Biochemist: The target is a Streptosporangiales protein containing an LmrA/YxaF-like transcriptional regulator C-terminal domain: MDGCPVTTTALETVGRAPDIQQAVAQAFEHWRGLVSDRLRRAGIAEDDARDLACTVINTLEGAELAAQFSRTEKPLEIAGTHLARLINSYR

The starting design is a 63-residue minibinder: MKKEELEKLKRAIRILKALIYVLEVAAEDLDDEDIKELFRELVEEIKKLAKEAEEIIEEEEKR

The predicted pose of the binder on its target:
């Protein structure tokens, strides 16, 4: 692959961007895609992999905010443990 | 870089570090070794990006 212009631009934008807000949004779309792709490669059906990846990213954002308010990493630990249990249920 | 934009980058880095933590916890509890390995590979990619973003913050704070 000669490197997709969209993918390359997203990575370069996050690292060197004058428009940081757009770069962050593009990075999260990229990360969701990577999670979805990895789950699909592991044999999870495409629609489920897409929805699980969305769940991972959405849960993370909420857990990070909760961890920040409580000043502990417990919400992140809970998220990781239960996301793994959820993913295991598809295998 | 404006102060508002720098704060958004700092928040993005906190979220990336939280993603790393969550994926590492999940990898320990995943039953499937292939998924564990894929999550560990993803963690390393995200760590690299977070380091690059931190370097941008250091450069901006020198101004």
């Amino acid at each position: 692959m000669d490197g997709c212009p969209v993918t390359t631009t997203a990575l370069e934008t996050v690292g060197r961007a004058p428009d940081i807000q757009q770069a962050v949004a593009q990075a999260f779309e990229h990360w969701r895609g990577l999670v979805s792709d990895r789950l699909r490669r592991a044999g999870i059906a495409e629609d489920d992999a897409r929805d699980l990846a969305c769940t991972v990213i959405n849960t993370l954002e909420g857990a990070e905010l909760a961890a920040q308010f409580s000043r502990t990493e417990k919400p992140l630990e809970i998220a990781g443990t239960h996301l793994a249990r959820l993913i295991n249920s598809y295998r | 870089m404006k102060k508002e934009e720098l704060e958004k980058l700092k928040r993005a880095i906190r979220i990336l570090k939280a993603l790393i933590y969550v994926l590492e916890v999940a990898a320990e509890d995943l039953d499937d070794e292939d998924i564990k390995e894929l999550f560990r590979e993803l963690v390393e990619e995200i760590k690299k990006l977070a380091k690059e973003a931190e370097e941008i913050i250091e450069e901006e704070e020198k101004r």

Where do they meet?

Structural biologist: The binder's two helices cover a mostly helical target surface, with hydrophobic Ile20, Phe28, Trp31, Leu60, Leu76 and Ile87, and polar Glu64, Asn88 and Arg91. All structures and outcomes here are computed predictions, untested by experiment.

Biochemist: Binder Leu38 touches target Arg38, while Leu42 and Leu49 share target Trp31, with Leu42 also reaching Leu34. Does p.Leu38Glu + p.Leu42Tyr + p.Leu49Phe weaken or strengthen binding?

Structural biologist: It weakens predicted binding greatly, and no reliable pose emerges. Larger rings may crowd target Trp31, or glutamate may sacrifice nonpolar packing, but the effects can't be separated. The starting design remains the current lead.

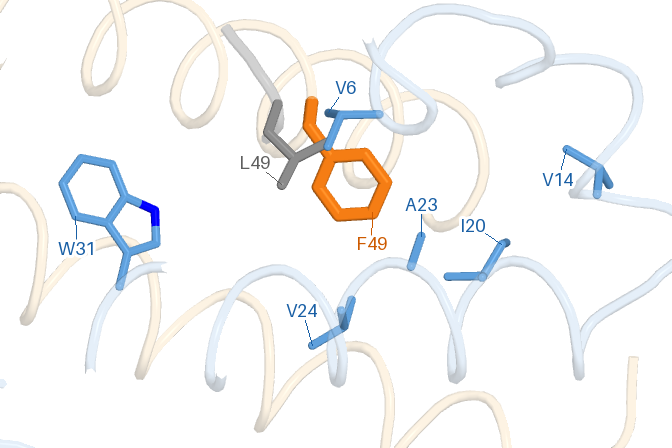
Binder p.Leu49Phe, old side chain gray and new orange, with target residues including Ile20, Val24 and Trp31 in blue. These views use one predicted model apiece and draw its polar contacts as dashes; the text goes by what most predictions agree on, which may be fewer bonds.

Biochemist: Binder Asp29 makes a backbone hydrogen bond to target Asn88. What is the expected effect of p.Asp29Lys?

Structural biologist: It is expected to enhance binding, and becomes the current lead. Lysine keeps that bond and also rests against target Thr81, probably because its long side chain reaches farther.

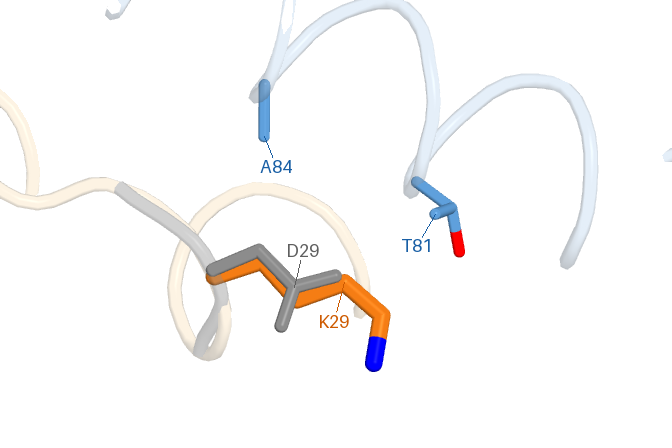
Binder p.Asp29Lys with target Thr81 and Ala84.

Biochemist: Binder Arg14 now grazes target Glu64 and Gln68, and Ile15 touches target Phe28. Does binding get worse or better with p.Arg14Pro + p.Ile15Leu?

Structural biologist: Better, by prediction, and both carry forward. Pro14 has no stable target contact, Leu15 meets target Glu64, and binder Asp34 gains a backbone hydrogen bond to target Arg38. Proline usually strains helices, and these contacts don't clearly explain the gain.

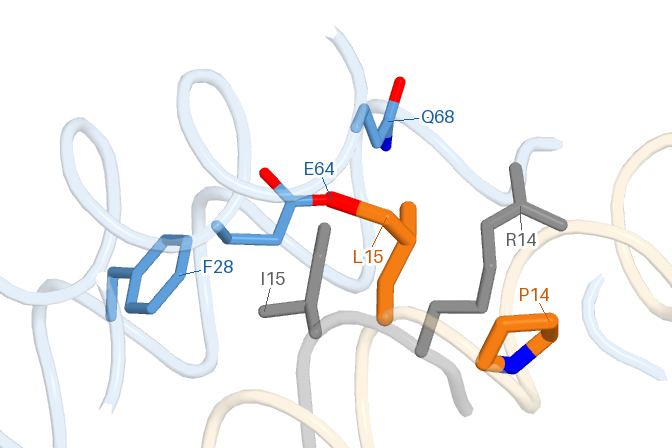
Binder p.Arg14Pro + p.Ile15Leu with target Phe28, Glu64 and Gln68.

Biochemist: Binder Leu9 touches target Ile20, Val22 sits against target Leu60, Leu76 and Ala79, and Ile46 meets target Trp31. Does p.Leu9Tyr + p.Val22Trp + p.Ile46Met weaken or strengthen binding?

Structural biologist: It weakens modelled binding, so the current lead stands. Tyr9 and Met46 keep those partners, but the binder docks differently, with Trp22 against target Ala67, Arg71, Thr72 and Glu73. Tryptophan is probably too large for valine's niche.

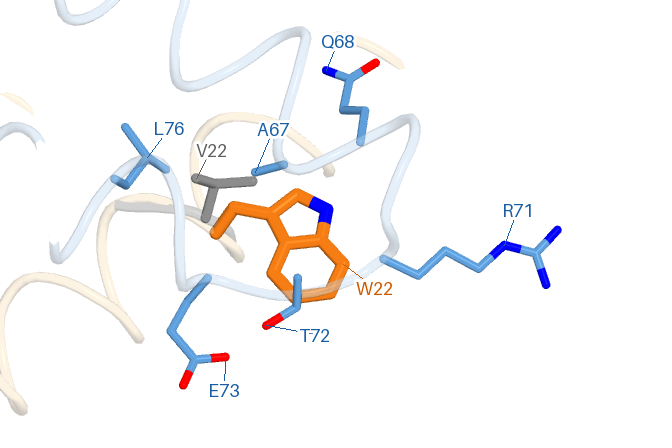
Binder p.Val22Trp, the old binder laid onto the new pose, with target Ala67, Arg71, Thr72 and Glu73.

Biochemist: Binder Leu42 lies against target Trp31. What should I expect from p.Leu42Lys alone?

Structural biologist: Expect greatly diminished binding, so it is dropped. No dependable pose is found. Burying a charge where leucine covers the target's indole ring is probably costly.

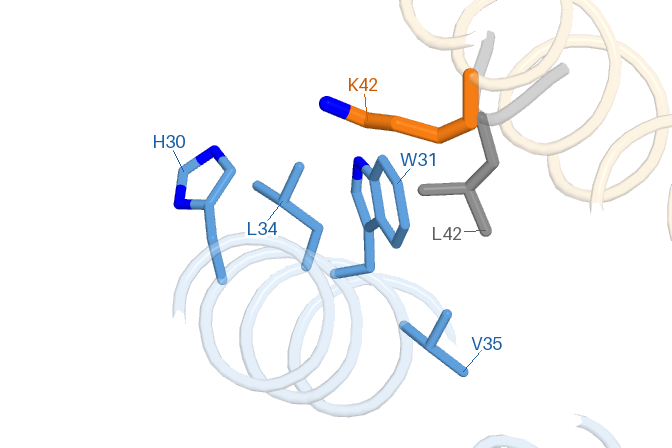
Binder p.Leu42Lys with target His30, Trp31, Leu34 and Val35.

Biochemist: Binder Glu60, near the second helix's end, has no lasting target contact. Is binding worse or better with p.Glu60Ser?

Structural biologist: Most likely neither, the prediction says, and glutamate stays. Serine finds no regular partner either, suggesting this position lies outside the interface.

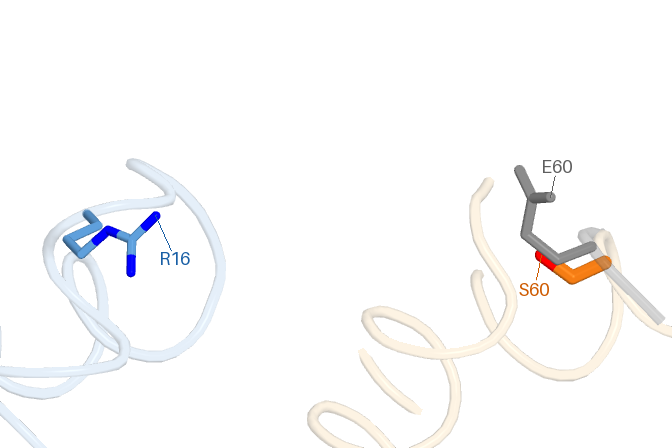
Binder p.Glu60Ser with target Arg16.

Biochemist: Binder Glu5 touches target Pro18 and hydrogen-bonds to the backbone of target Ile20. Does p.Glu5Ala weaken or strengthen binding?

Structural biologist: Neither; predicted binding is about steady, and the current lead stays. Alanine loses both interactions, so they apparently contribute little.

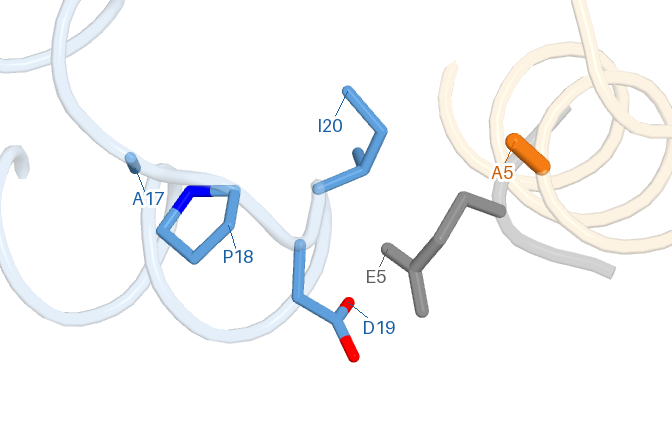
Binder p.Glu5Ala with target Pro18 and Ile20.

Biochemist: Binder Ala12 brushes target Ile20, Val22 contacts target Leu60, Leu76 and Ala79, and Leu42 covers target Trp31. What is the expected effect of p.Ala12Leu + p.Val22Ser + p.Leu42Met?

Structural biologist: It is expected to diminish binding, and isn't kept. Leu12 reaches target Val24, Met42 stays on target Trp31, and Ser22 hydrogen-bonds to the backbone of target Leu76. That bond may not repay valine's lost hydrophobic packing, though serine's effect isn't isolated.

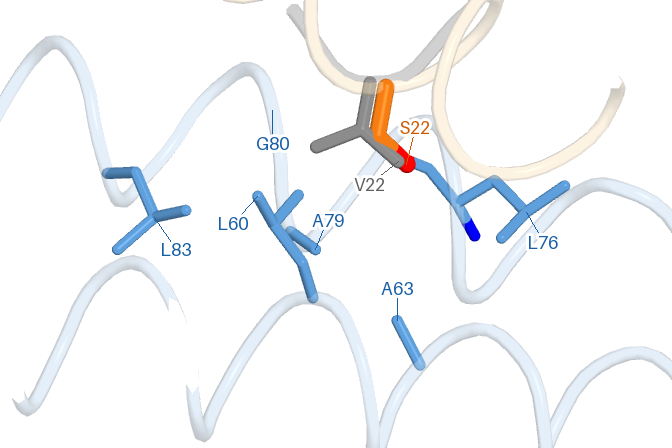
Binder p.Val22Ser with target Leu60, Leu76 and Ala79.

Biochemist: Binder Pro14 lacks a stable partner, while Leu30, in the connecting loop, rests on target Ala84 and Ile87. Is binding worse or better with p.Pro14Arg + p.Leu30Val?

Structural biologist: Worse, by prediction, so neither is kept. Arg14 forms a salt bridge with target Glu64 and Val30 keeps leucine's partners, but the pose shifts. Binder Leu19 loses target Trp31 and binder Leu23 loses target Leu60, which may outweigh the gains.

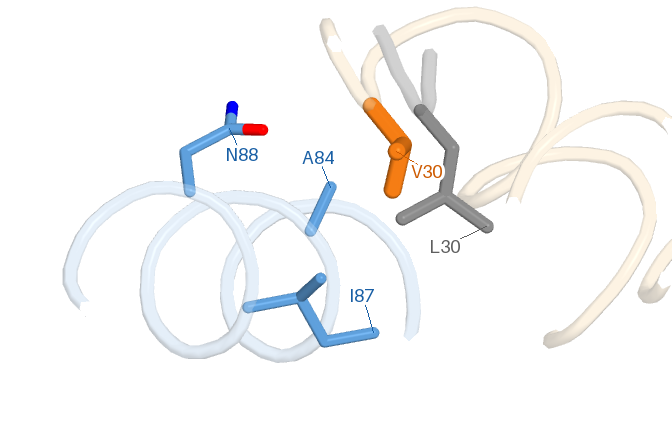
Binder p.Leu30Val with target Ala84, Ile87 and Asn88.

Biochemist: Binder Glu5 contacts target Pro18 and Ile20, Ala18 meets target Glu64 and Leu76, and Leu30 touches target Ala84 and Ile87. Does p.Glu5Leu + p.Ala18Leu + p.Leu30Tyr weaken or strengthen binding?

Structural biologist: It weakens predicted binding sharply and is discarded. Without a trustworthy pose, I can only suspect crowding at binder position 18 or 30.

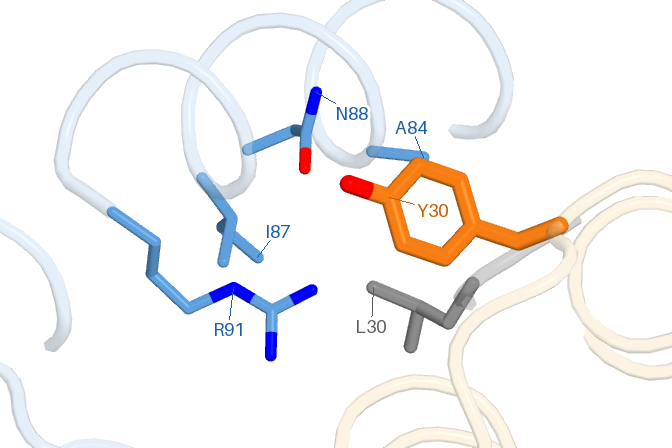
Binder p.Leu30Tyr with target Ala84, Ile87, Asn88 and Arg91.

Biochemist: Binder Ala26 faces target Gly80, Asp31 makes a backbone hydrogen bond to target Asn88, and Asp32 forms a salt bridge with target Arg91. What should I expect from p.Ala26Tyr + p.Asp31His + p.Asp32Gln?

Structural biologist: Expect much weaker binding; the current lead stands. No convincing complex emerges. Alanine against glycine lets helices approach closely, so tyrosine may not fit, and glutamine also removes the salt bridge's negative charge.

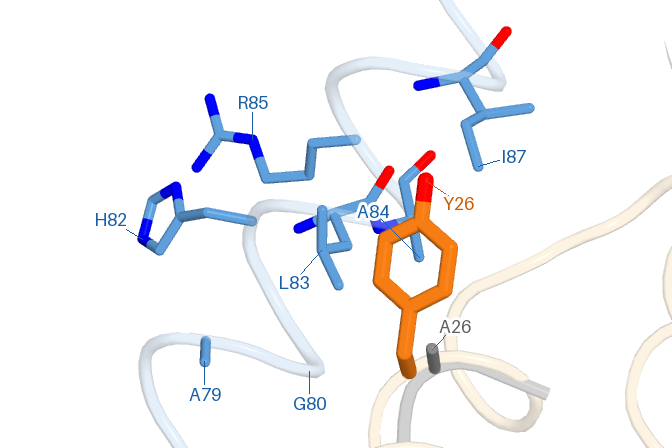
Binder p.Ala26Tyr, laid onto the earlier design's pose, with target Gly80, Leu83 and Ala84.

Biochemist: Binder Glu5 contacts target Pro18 and Ile20, Leu15 meets target Glu64, and Leu19 sits among target Phe28, Trp31 and Leu60. Is binding worse or better with p.Glu5Ile + p.Leu15Gln + p.Leu19Phe?

Structural biologist: Better, as modelled, and this becomes the current lead. Ile5 touches target Ile20, Gln15 stays against target Glu64, and Phe19 adds that glutamate to leucine's partners. The ring may fill the aromatic patch better, and glutamine may suit a charged neighbour, but no replacement earns sole credit.

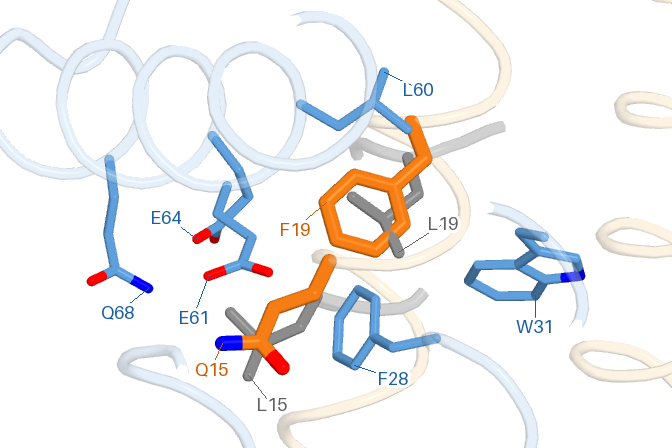
Binder p.Leu15Gln + p.Leu19Phe with target Phe28, Trp31, Leu60 and Glu64.

Biochemist: With binder Gln15 on target Glu64, and Leu30 on target Ala84 and Ile87, does p.Gln15Leu + p.Leu30Val weaken or strengthen binding?

Structural biologist: It weakens computed binding and is dropped. Leu15 still meets target Glu64, but the shorter Val30 only skims its partners. Binder Phe19 loses target Glu64, and binder Glu45 loses a hydrogen bond to target Trp31. Either replacement could be responsible.

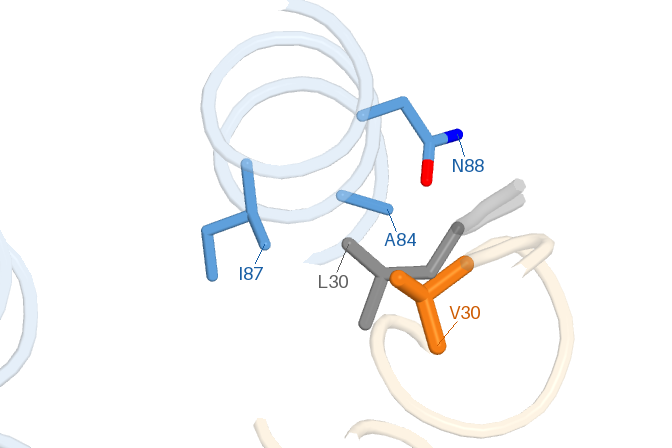
Binder p.Leu30Val with target Ala84, Ile87 and Asn88.

Biochemist: Binder Leu42 covers target Trp31, and Glu52 has no persistent target contact. What is the expected effect of p.Leu42Ile + p.Glu52Ile?

Structural biologist: Essentially none is expected, so the current lead stays. Ile42 keeps target Trp31 and Ile52 reaches target Leu11, but binder Ile35 and Phe39 lose target Ile87. Gains and losses may cancel.

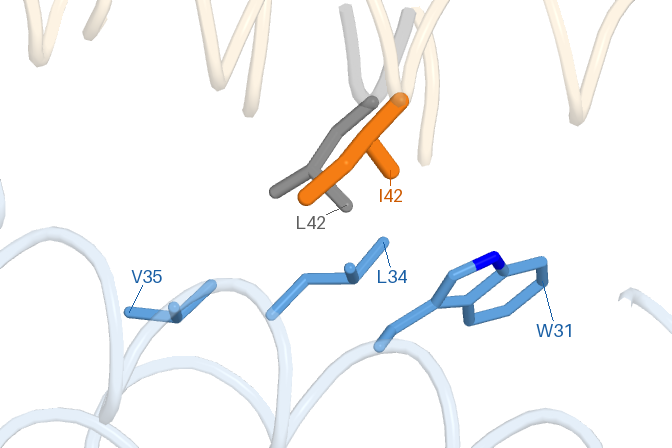
Binder p.Leu42Ile with target Trp31, Leu34 and Val35.

Biochemist: Binder Pro14 has no regular partner, and Gln15 lies against target Glu64. Is binding worse or better with p.Pro14Arg + p.Gln15Leu?

Structural biologist: Worse, the prediction says, so neither carries forward. Arg14 merely grazes target Glu64, while Leu15 touches target Phe28 and Glu64. Binder Phe19 again loses target Glu64, and binder Glu45 its bond to target Trp31, hinting that Gln15 supports those contacts.

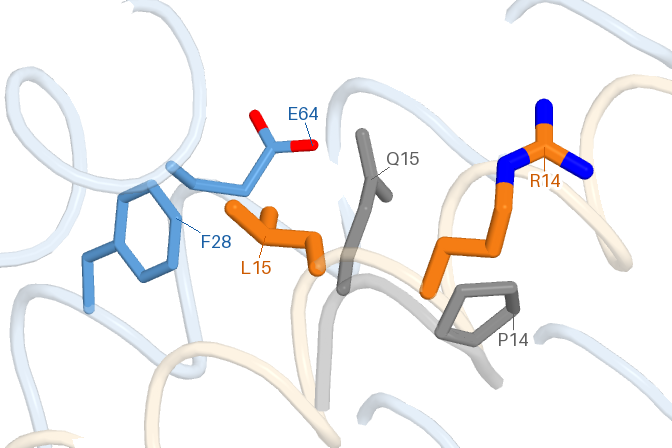
Binder p.Pro14Arg + p.Gln15Leu with target Phe28 and Glu64.

Biochemist: Does p.Leu42Ile alone, where the binder's leucine meets target Trp31, weaken or strengthen binding?

Structural biologist: Neither; predicted binding holds about steady, and leucine stays. Isoleucine keeps that contact, suggesting that a similarly sized hydrophobic side chain suffices.

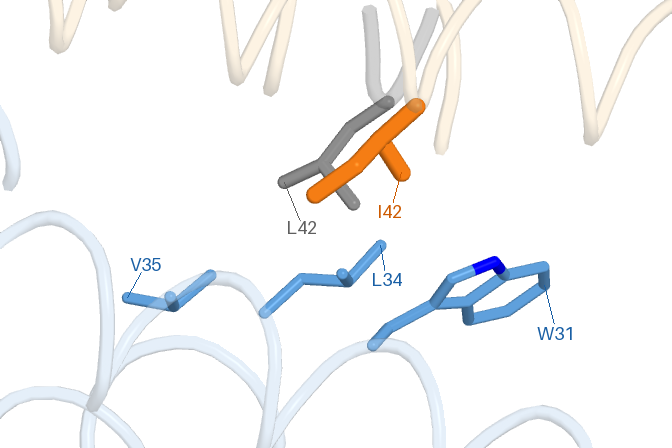
Binder p.Leu42Ile with target Trp31, Leu34 and Val35.

Biochemist: Which design is best overall?

Structural biologist: The one carrying p.Glu5Ile + p.Arg14Pro + p.Ile15Gln + p.Leu19Phe + p.Asp29Lys. It has a confidently modelled interface and is predicted to bind far better than the start: MKKEILEKLKRAIPQLKAFIYVLEVAAEKLDDEDIKELFRELVEEIKKLAKEAEEIIEEEEKR

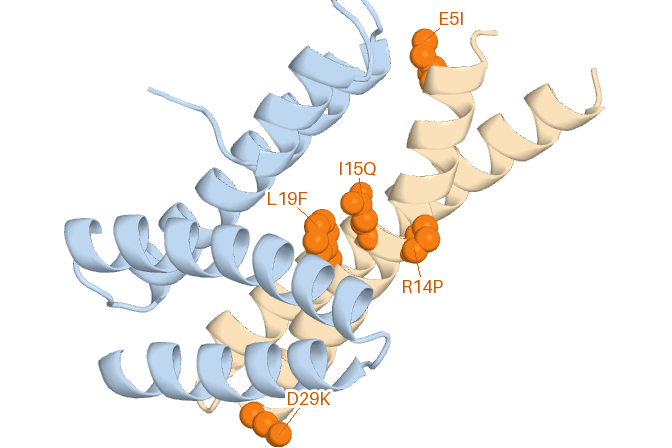
The final complex, target pale blue and binder pale orange, with side chains that differ from the start as orange spheres.

Biochemist: So what does this target want from a binder?

Structural biologist: The predictions favor a closely fitted hydrophobic face. On the binder's first helix, that means aromatic Phe19 against target Phe28, Trp31 and Leu60, compact Val22 against target Leu76, and small Ala18 and Ala26. On the second, Leu42, Ile46 and Leu49 cover target Trp31, with isoleucine also tolerated at 42.

Around that face, they favor binder Lys29 reaching target Thr81, Leu30 on target Ala84 and Ile87, acidic Asp32 by target Arg91, and Pro14 with polar Gln15 near target Glu64.

They argue against lysine at binder position 42 and, less certainly because those replacements come in combinations, against bulk at 18, 22 or 26, serine at 22, and valine or tyrosine at 30. An added hydrogen bond or salt bridge doesn't seem to make up for disturbed packing.